# Editing a nanobody against dephospho-CoA kinase

The target is dephospho-CoA kinase from Porphyromonas, the enzyme that carries out the last step of coenzyme A synthesis. The site lies mainly along a helix near the C-terminus and the strands beside it, where hydrophobic side chains sit among charged ones.

Target sequence: MKPRVIGVCGLIGSGKSVVMRYFAHLGYPVYDCDDVAKEMYYIPRVRTQIAELIGLDPIDTEGRLRKTELSNALSSSLDIKTRLETIIHSALLEDFDHWCKAFSGSEVVFMESAILFSSKFNERCDVTIAVDAPEEMRRERVIRRDGDKDSQRFERVKVLQMKEAELIKHADIHIMNDNKCSIIKQLEAVSRSVFDQSIEA

Starting binder, a 119-residue nanobody: QVQLQESGGGLVQSGGSLRLSCAASRNISSFAEMGWYRQAPGNQRELVASILPDDIPYYVDSVKGRFTISRDIAENTVYLQMNSLNPEDTAVYYCKGLSMTLRSVNKYWGKGTQVTVSS

A model of the two together, with the target as the first chain:
């Protein structure tokens, strides 16, 4: 009845999106936590909770996110930052649980997050996959993809991901994206043990 | 109902080598992942190395170049060759097997084997 949840995590530039596209191409439902989190700010209940926390509706009269005011609130207090993140992450997990019901006919769904472990979204997962790559390769990929001179975006995101970088070692399956063995070959090897056996069973 | 049994631990001097074995009661070729973890006193259990189907290995940075994970499907055994050991490698080493299908997920752990590296 309830689909099994496979969580996918990886630091900036690791190639996490390749893993997600592989499974999406195979027809499995994919939930992108990073994209969905942005939508949680627009839910009326969430707006009320944030307004109670910071004294201000996060959405202006024209329907736009008050990015500057939120940034100021987040930087003013660790307590406010933690509580705001709790509001957003709680709303996201409720949305995820509802989304899963729409896929009750699927045996497996995928949950993708750049902060899978540090957010504790991994607690919704039956199995976790970490996509890893050497730091210099990740840096080069981000520079090439985004045109990030002096690696400023990469370094900023690396700092934001420090907790996750320590926690991804706890994933159940590790994929190394270092150009020595293709990520697709590694995914095919894992898929054979998972999906071919399920067909036989 | 997979049972994992580690062996090969012991006391070794710094710079020495040990080979750990993990015998499984069933065919290991069907595991989505097998691995070695270790736990030092007062610490959380941490990954050391893992191996995917088709013998694709993964190593944490602290053991790269010193440790080698391998498996022998005919013997249903996973190995960890540990070279250039130092006192920081002292821990109980655990074997893990992940059996995963669309209908079930089972994570199996061995009972552990002590590795002690003296200076």
């Amino acid at each position: 009845m309830k689909p099994r949840v496979i969580g996918v995590c990886g630091l900036i530039g690791s190639g996490k999106s390749v893993v997600m596209r592989y499974f999406a191409h195979l027809g499995y439902p994919v939930y992108d936590c990073d994209d969905v989190a942005k939508e949680m700010y627009y839910i009326p209940r969430v707006r009320t909770q944030i307004a109670e926390l910071i004294g201000l509706d996060p959405i202006d009269t024209e329907g736009r996110l008050r990015k500057t005011e939120l940034s100021n609130a987040l930087s003013s207090s660790l307590d406010i930052k933690t509580r705001l993140e709790t509001i957003i992450h709680s709303a996201l997990l409720e949305d995820f649980d509802h989304w899963c019901k729409a896929f009750s006919g699927s045996e497996v769904v995928f949950m993708e997050s750049a902060i899978l472990f540090s957010s504790k979204f991994n607690e919704r997962c039956d199995v976790t996959i970490a996509v890893d790559a050497p730091e210099e390769m990740r840096r080069e990929r981000v520079i090439r993809r985004d045109g990030d001179k002096d690696s400023q975006r990469f370094e900023r995101v690396k700092v934001l991901q420090m907790k996750e970088a320590e926690l991804i070692k706890h994933a159940d399956i590790h994929i190394m994206n270092d150009n020595k063995c293709s990520i697709i070959k590694q995914l095919e090897a894992v898929s054979r043990s998972v999906f071919d056996q399920s067909i036989e069973a | 109902q997979v049972q994992l049994q580690e062996s090969g631990g012991g006391l070794v001097q710094s710079g020495g080598s040990l080979r750990l074995s993990c015998a499984a009661s069933r065919n290991i070729s069907s595991f989505a992942e097998m691995g070695w973890y270790r736990q030092a006193p007062g610490n959380q259990r941490e990954l050391v190395a893992s191996i995917l189907p088709d013998d694709i290995p993964y190593y944490v940075d602290s053991v790269k170049g010193r440790f080698t994970i391998s498996r022998d499907i005919a013997e249903n055994t996973v190995y960890l060759q540990m070279n250039s050991l130092n006192p920081e490698d002292t821990a109980v080493y655990y074997c893990k097997g992940l059996s995963m299908t669309l209908r079930s997920v089972n994570k199996y752990w061995g009972k552990g084997t002590q590795v002690t590296v003296s200076s």

Numbering runs sequentially along each chain and follows no antibody scheme. All structures and changes in binding here are computed, with nothing measured in the lab. Each candidate is built on the best design so far, called the working design, and compared with it.

## S99L

Q: What happens when the binder's S99, in CDR3, becomes leucine?

A: S99L is expected to be a stronger binder. The serine has no consistent contact with the target, and the leucine only grazes the target's Q197. Elsewhere, the binder's E33 gains hydrogen bonds to the target's H174. The benefit may be indirect, perhaps through the shape of the loop. S99L enters the working design.

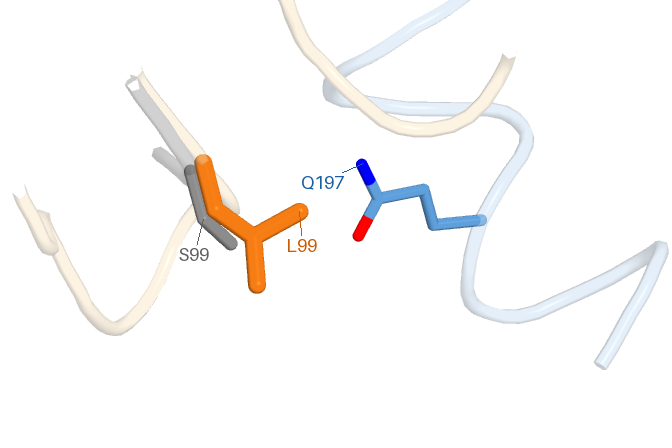
S99L beside the target's Q197, with the old side chain gray, the new one orange and target residues blue. In every panel, a dashed line is a polar contact in that particular model; the text goes by what most predictions agree on, which may be fewer bonds.

## A32L and E33V

Q: How does CDR1 respond to a pair of hydrophobic edits?

A: With A32L and E33V, the candidate is expected to be a stronger binder. Where alanine only brushes the target's V190 and S193, leucine rests against both and reaches I173 and V194. Valine at 33 stays against the target's I173 but gives up the glutamate's hydrogen bonds to H174.

Covering this largely hydrophobic patch plausibly outweighs the lost polar contacts, though neither edit can be credited alone. Both are carried forward.

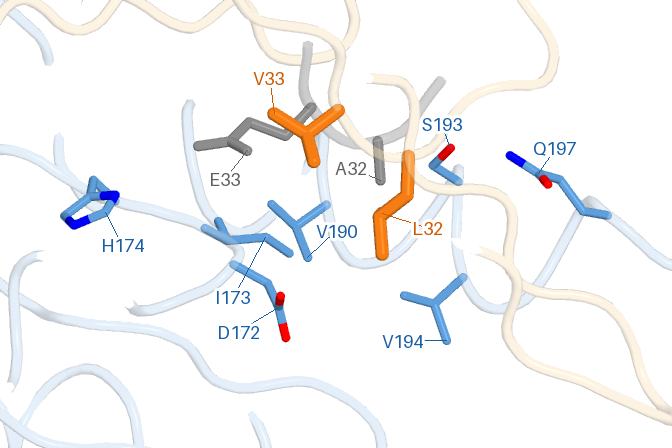
A32L and E33V with the target's I173, H174, V190, S193 and V194.

## S30A and Y58R

Q: What comes of alanine at 30 in CDR1 together with arginine at 58 in CDR2?

A: S30A with Y58R is expected to be a much weaker binder. Position 30 trades a backbone hydrogen bond to the target's Q197 for contact with I199. Arginine replaces the tyrosine's hydrogen bond to the target's D132 with a salt bridge, and still lies against H174 and M176.

That sounds favorable, but the binder's V33, L52 and M100 lose contact with the target's I173, V190 and R4, respectively. The pair may unsettle the wider fit, and both edits are dropped.

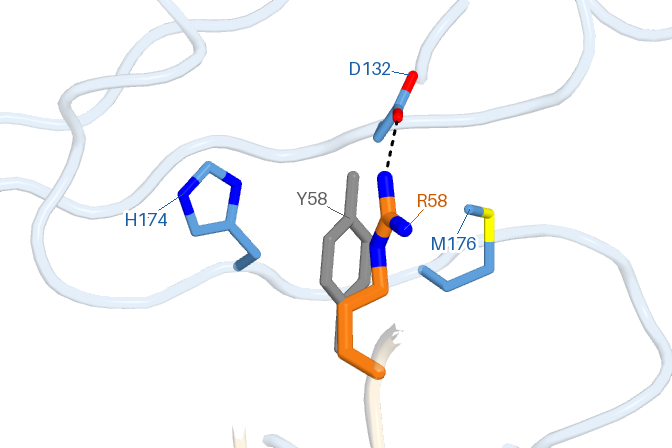
Y58R with the target's D132, H174 and M176.

## S30N

Q: What does asparagine do at the binder's position 30?

A: S30N is expected to be about as strong a binder as the working design. Like alanine, it swaps the backbone hydrogen bond to the target's Q197 for contact with I199. That bond therefore seems dispensable, which casts some suspicion on Y58R in the previous candidate. Serine stays.

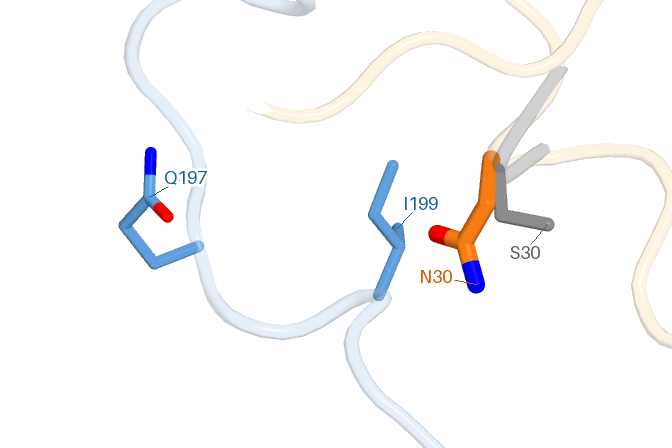
S30N near the target's Q197 and I199.

## P53Y

Q: How does tyrosine compare with the binder's P53, in CDR2?

A: P53Y is expected to be a much weaker binder. Proline sits against A189 on the target's helix, whereas tyrosine only skims A189 and R192. The binder's V33, L52 and L98 also lose hydrophobic contacts. The large ring may fit poorly here, and the loop loses proline's backbone constraint. Proline is retained.

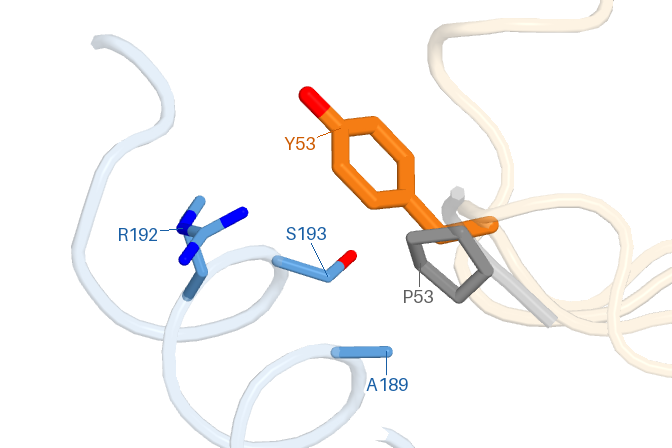
P53Y beside the target's A189, R192 and S193.

## S30L and L98H

Q: What follows from leucine at 30 in CDR1 and histidine at 98 in CDR3?

A: Together, S30L and L98H are expected to make a much weaker binder. Position 30 loses its bond to the target's Q197 and only grazes E200. Position 98 leaves the target's hydrophobic V127 and I173 for D172. A polar ring may suit that patch poorly, but the pairing leaves the cause open. Neither edit is kept.

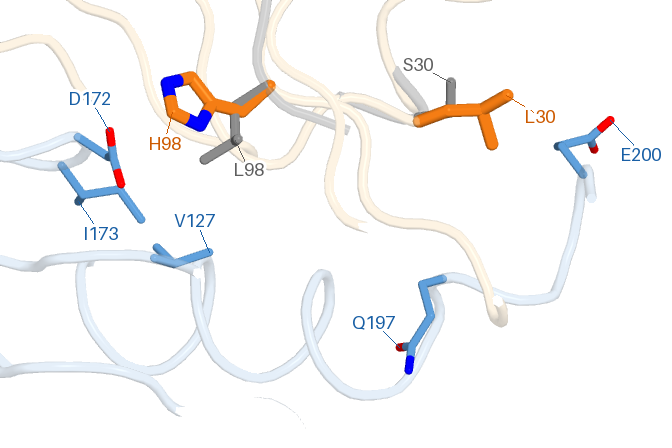
L98H and S30L with the target's V127, D172, I173, Q197 and E200.

## L102R

Q: What does a positive charge do at 102, in the binder's CDR3?

A: L102R is expected to be a binder of similar strength. In the working design, leucine touches the target's S198. Arginine instead forms a salt bridge with the target's E107, makes a backbone hydrogen bond to R4 and meets I199, while the binder's M100 loses the target's I6. An exposed salt bridge may gain little over contact with water. Leucine remains.

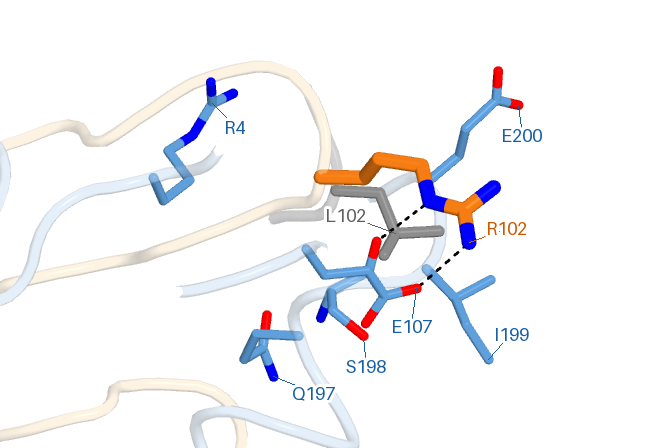
L102R with the target's R4, E107, S198 and I199.

## I56V

Q: What if the binder's I56, in CDR2, is one carbon smaller?

A: I56V is expected to be a weaker binder. Valine keeps the isoleucine's contact with the target's Q186 and adds C181, and the binder's D54 picks up A189. These contacts do not explain the decline. The working design keeps isoleucine.

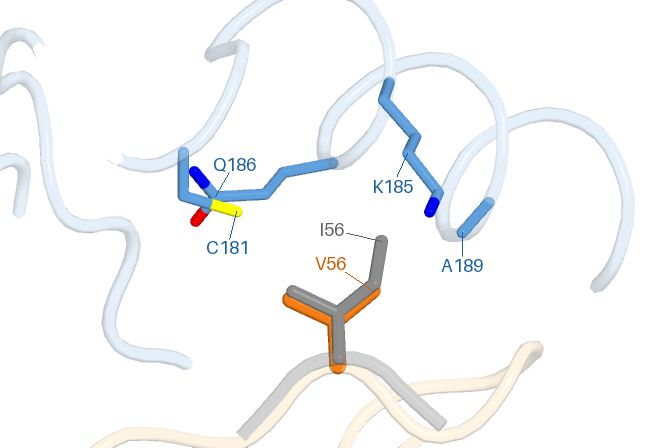
I56V among the target's C181, K185, Q186 and A189.

## L99V

Q: How does valine compare with leucine at the binder's position 99?

A: L99V is expected to be neither a stronger nor a weaker binder. The light touch on the target's Q197 disappears, leaving no lasting contact. This supports the idea that leucine's advantage over serine comes from something other than touching Q197. L99 stays.

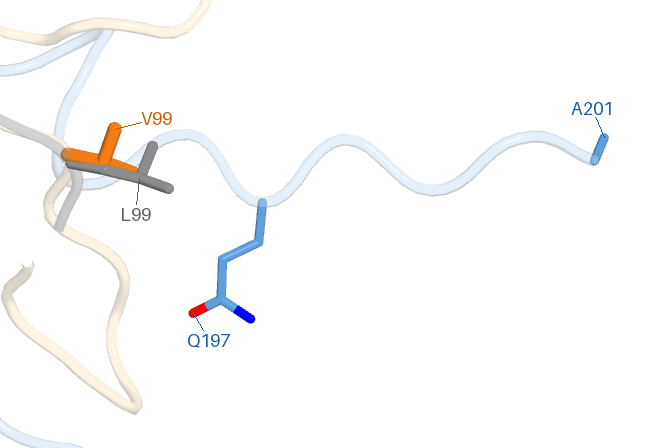
L99V near the target's Q197 and A201.

## P53H

Q: What does histidine do in place of the CDR2 proline?

A: P53H is expected to be a weaker binder. Histidine keeps the contact with the target's A189 and adds a hydrogen bond to its backbone, but the binder's V33 loses the target's I173. The new bond apparently cannot make up for what proline provides, so the edit is set aside.

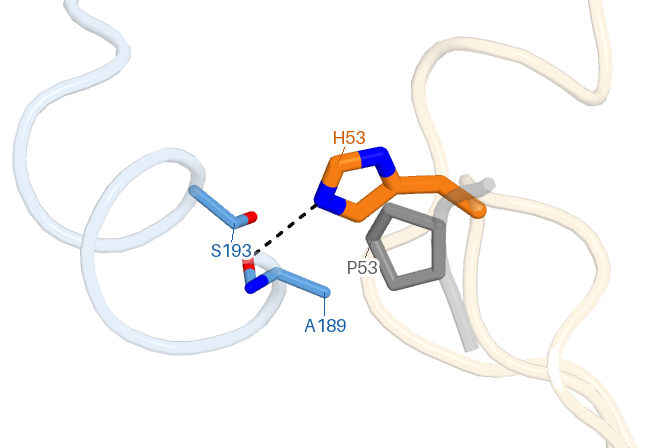
P53H beside the target's A189 and S193.

## Y58A

Q: What happens when the binder's Y58 is cut back to alanine?

A: The Y58A candidate is expected to be a much weaker binder. Alanine still touches the target's M176, but the hydrogen bond to D132 and the contact with H174 are gone. The binder's framework residues Q44 and K64 find new polar partners, while V33 and M100 lose contacts. Tyrosine probably anchors this side of the interface, and it is kept.

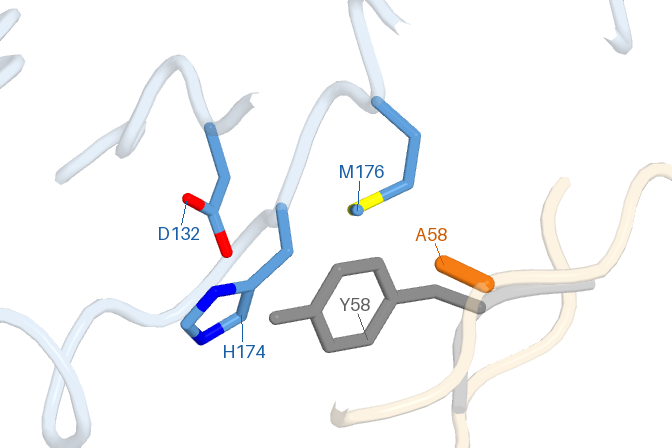
Y58A with the target's D132, H174 and M176.

## M100F

Q: How does an aromatic ring fare at 100, in the binder's CDR3?

A: M100F is expected to be a stronger binder. Methionine lies against the target's R4, I6 and V194. Phenylalanine keeps R4 and V194 and exchanges I6 for V127, while the binder's V105 gains contact with R4. A rigid, flat ring plausibly fills the space between the valines and the arginine better than a flexible chain does. M100F joins the working design.

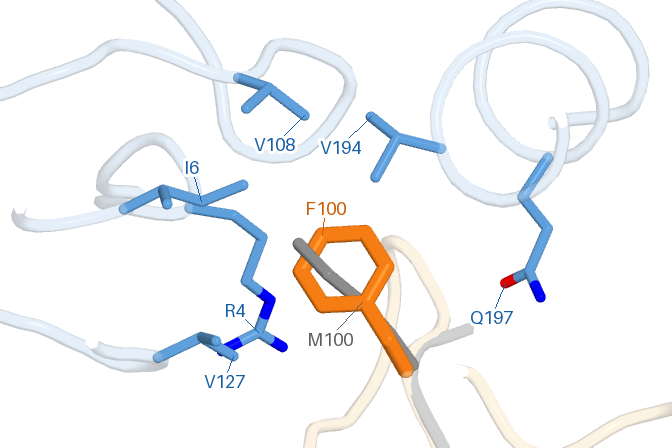
M100F among the target's R4, I6, V127 and V194.

## L52F

Q: And what does phenylalanine do at the binder's position 52, in CDR2?

A: L52F is expected to be a much weaker binder. Leucine rests against the target's Q186 and V190. The ring keeps Q186 but leaves V190 for I173 and A189. The binder's L32 makes new contacts along the helix, and F100 loses the target's R4. The extra bulk seems to shift how the nanobody sits, so leucine stays.

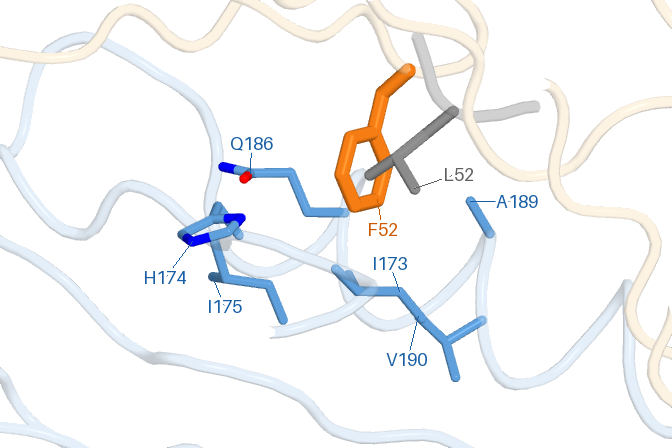
L52F with the target's I173, Q186, A189 and V190.

## Y58V

Q: How does valine compare with the binder's Y58?

A: Y58V is expected to be a weaker binder. Valine touches the target's H174 but loses D132 and M176. The binder's framework gains polar contacts through Y37 and E46, yet L32 loses the target's I173 and F100 loses R4. As with alanine, a small side chain appears unable to replace the ring's reach and its hydroxyl. Tyrosine remains.

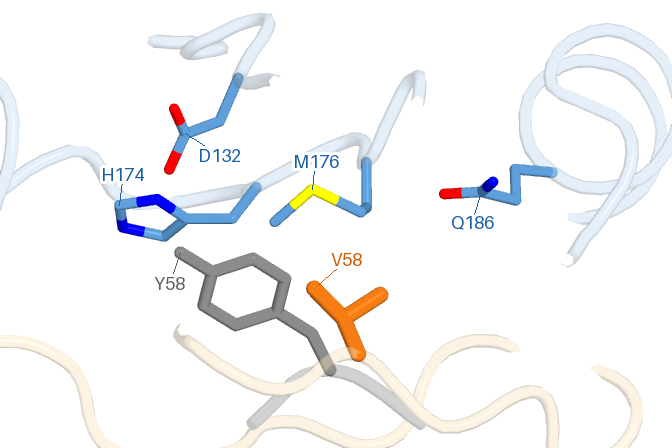
Y58V near the target's D132, H174 and M176.

## L98I

Q: What if the binder's L98, in CDR3, becomes its isomer?

A: With L98I, the candidate is expected to be a comparably strong binder. Isoleucine leaves the target's V127 and I173 for D172, and the binder's L32 picks up V127. The same shifts appear with S30L and L98H, so they alone are unlikely to explain that decline; histidine's polarity or S30L could be responsible. Leucine is retained.

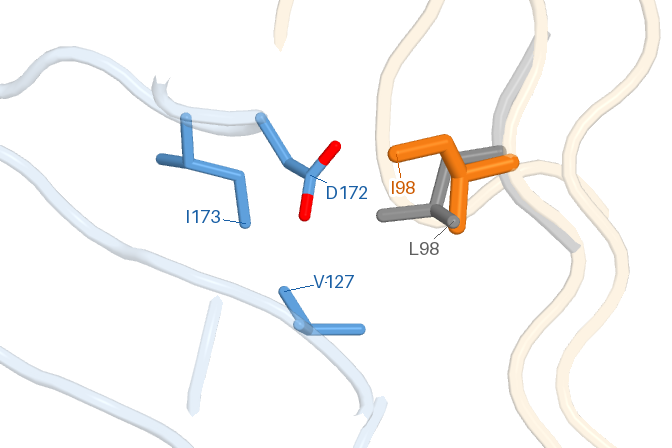
L98I with the target's V127, D172 and I173.

## L32S and L52W

Q: What comes of serine at 32 in CDR1 combined with tryptophan at 52 in CDR2?

A: L32S with L52W is expected to be a much weaker binder. In the working design both leucines touch the target's V190, with L32 also against I173 and L52 against Q186. The candidate cannot be placed reliably on the target, so its contacts are unknown. Lost hydrophobic surface and added bulk could both contribute. Neither edit is adopted.

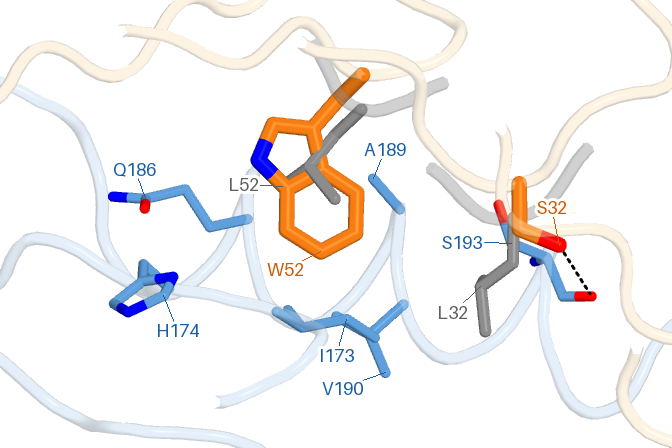
L52W and L32S with the target's I173, Q186, A189 and V190.

## P53S

Q: What does a small polar residue do at the binder's position 53?

A: P53S is expected to be a weaker binder. Serine only brushes the target's A189. The neighboring L52 loses the target's V190, and the binder's D54 loses its salt bridge to R192. Since small and large replacements both fall short, proline's shape and rigidity probably matter, beyond size alone. Proline stays.

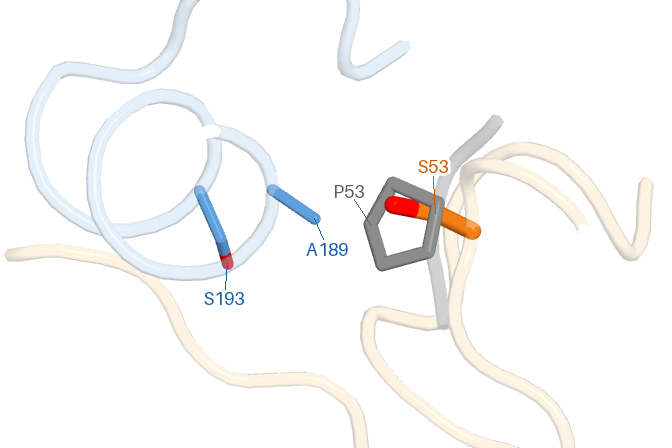
P53S beside the target's A189 and S193.

## What this target wants from a binder

The best design is the M100F candidate, which carries A32L, E33V, S99L and M100F. It is expected to be a much stronger binder than the start, and its interface is predicted with confidence.

Final sequence: QVQLQESGGGLVQSGGSLRLSCAASRNISSFLVMGWYRQAPGNQRELVASILPDDIPYYVDSVKGRFTISRDIAENTVYLQMNSLNPEDTAVYYCKGLLFTLRSVNKYWGKGTQVTVSS

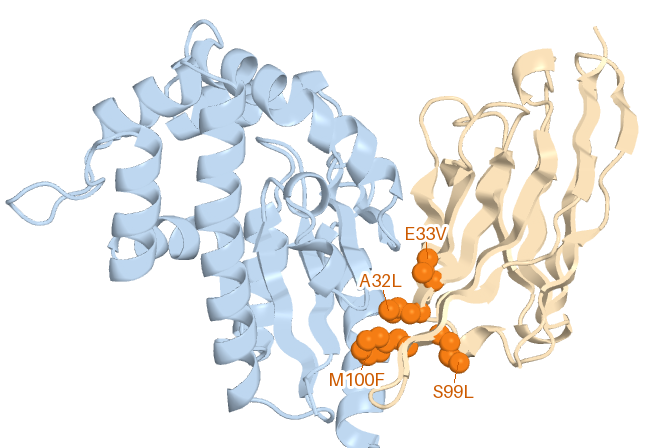
The whole final complex, with the target pale blue, the binder pale orange and the side chains that differ from the start as orange spheres.

The predictions favor hydrophobic cover for the target's V127, I173, V190 and V194. In the binder, that means leucine and valine together at 32 and 33, leucine at 52, leucine or isoleucine at 98, and phenylalanine at 100. Leucine or valine suits 99, despite little direct contact.

In CDR2, they also favor proline at 53 against the target's A189, isoleucine at 56 against Q186, and tyrosine at 58 spanning D132, H174 and M176. Salt bridges from the binder's D54 to the target's R192, and from K96 and K107 to D172, are present in the final model, though no edit tests them. Binder position 30 tolerates asparagine, and 102 tolerates arginine.

The predictions argue against adding bulk at 52, replacing proline at 53, or shrinking 56 or 58. A new hydrogen bond or salt bridge is not enough to expect stronger binding, especially when hydrophobic contacts slip elsewhere.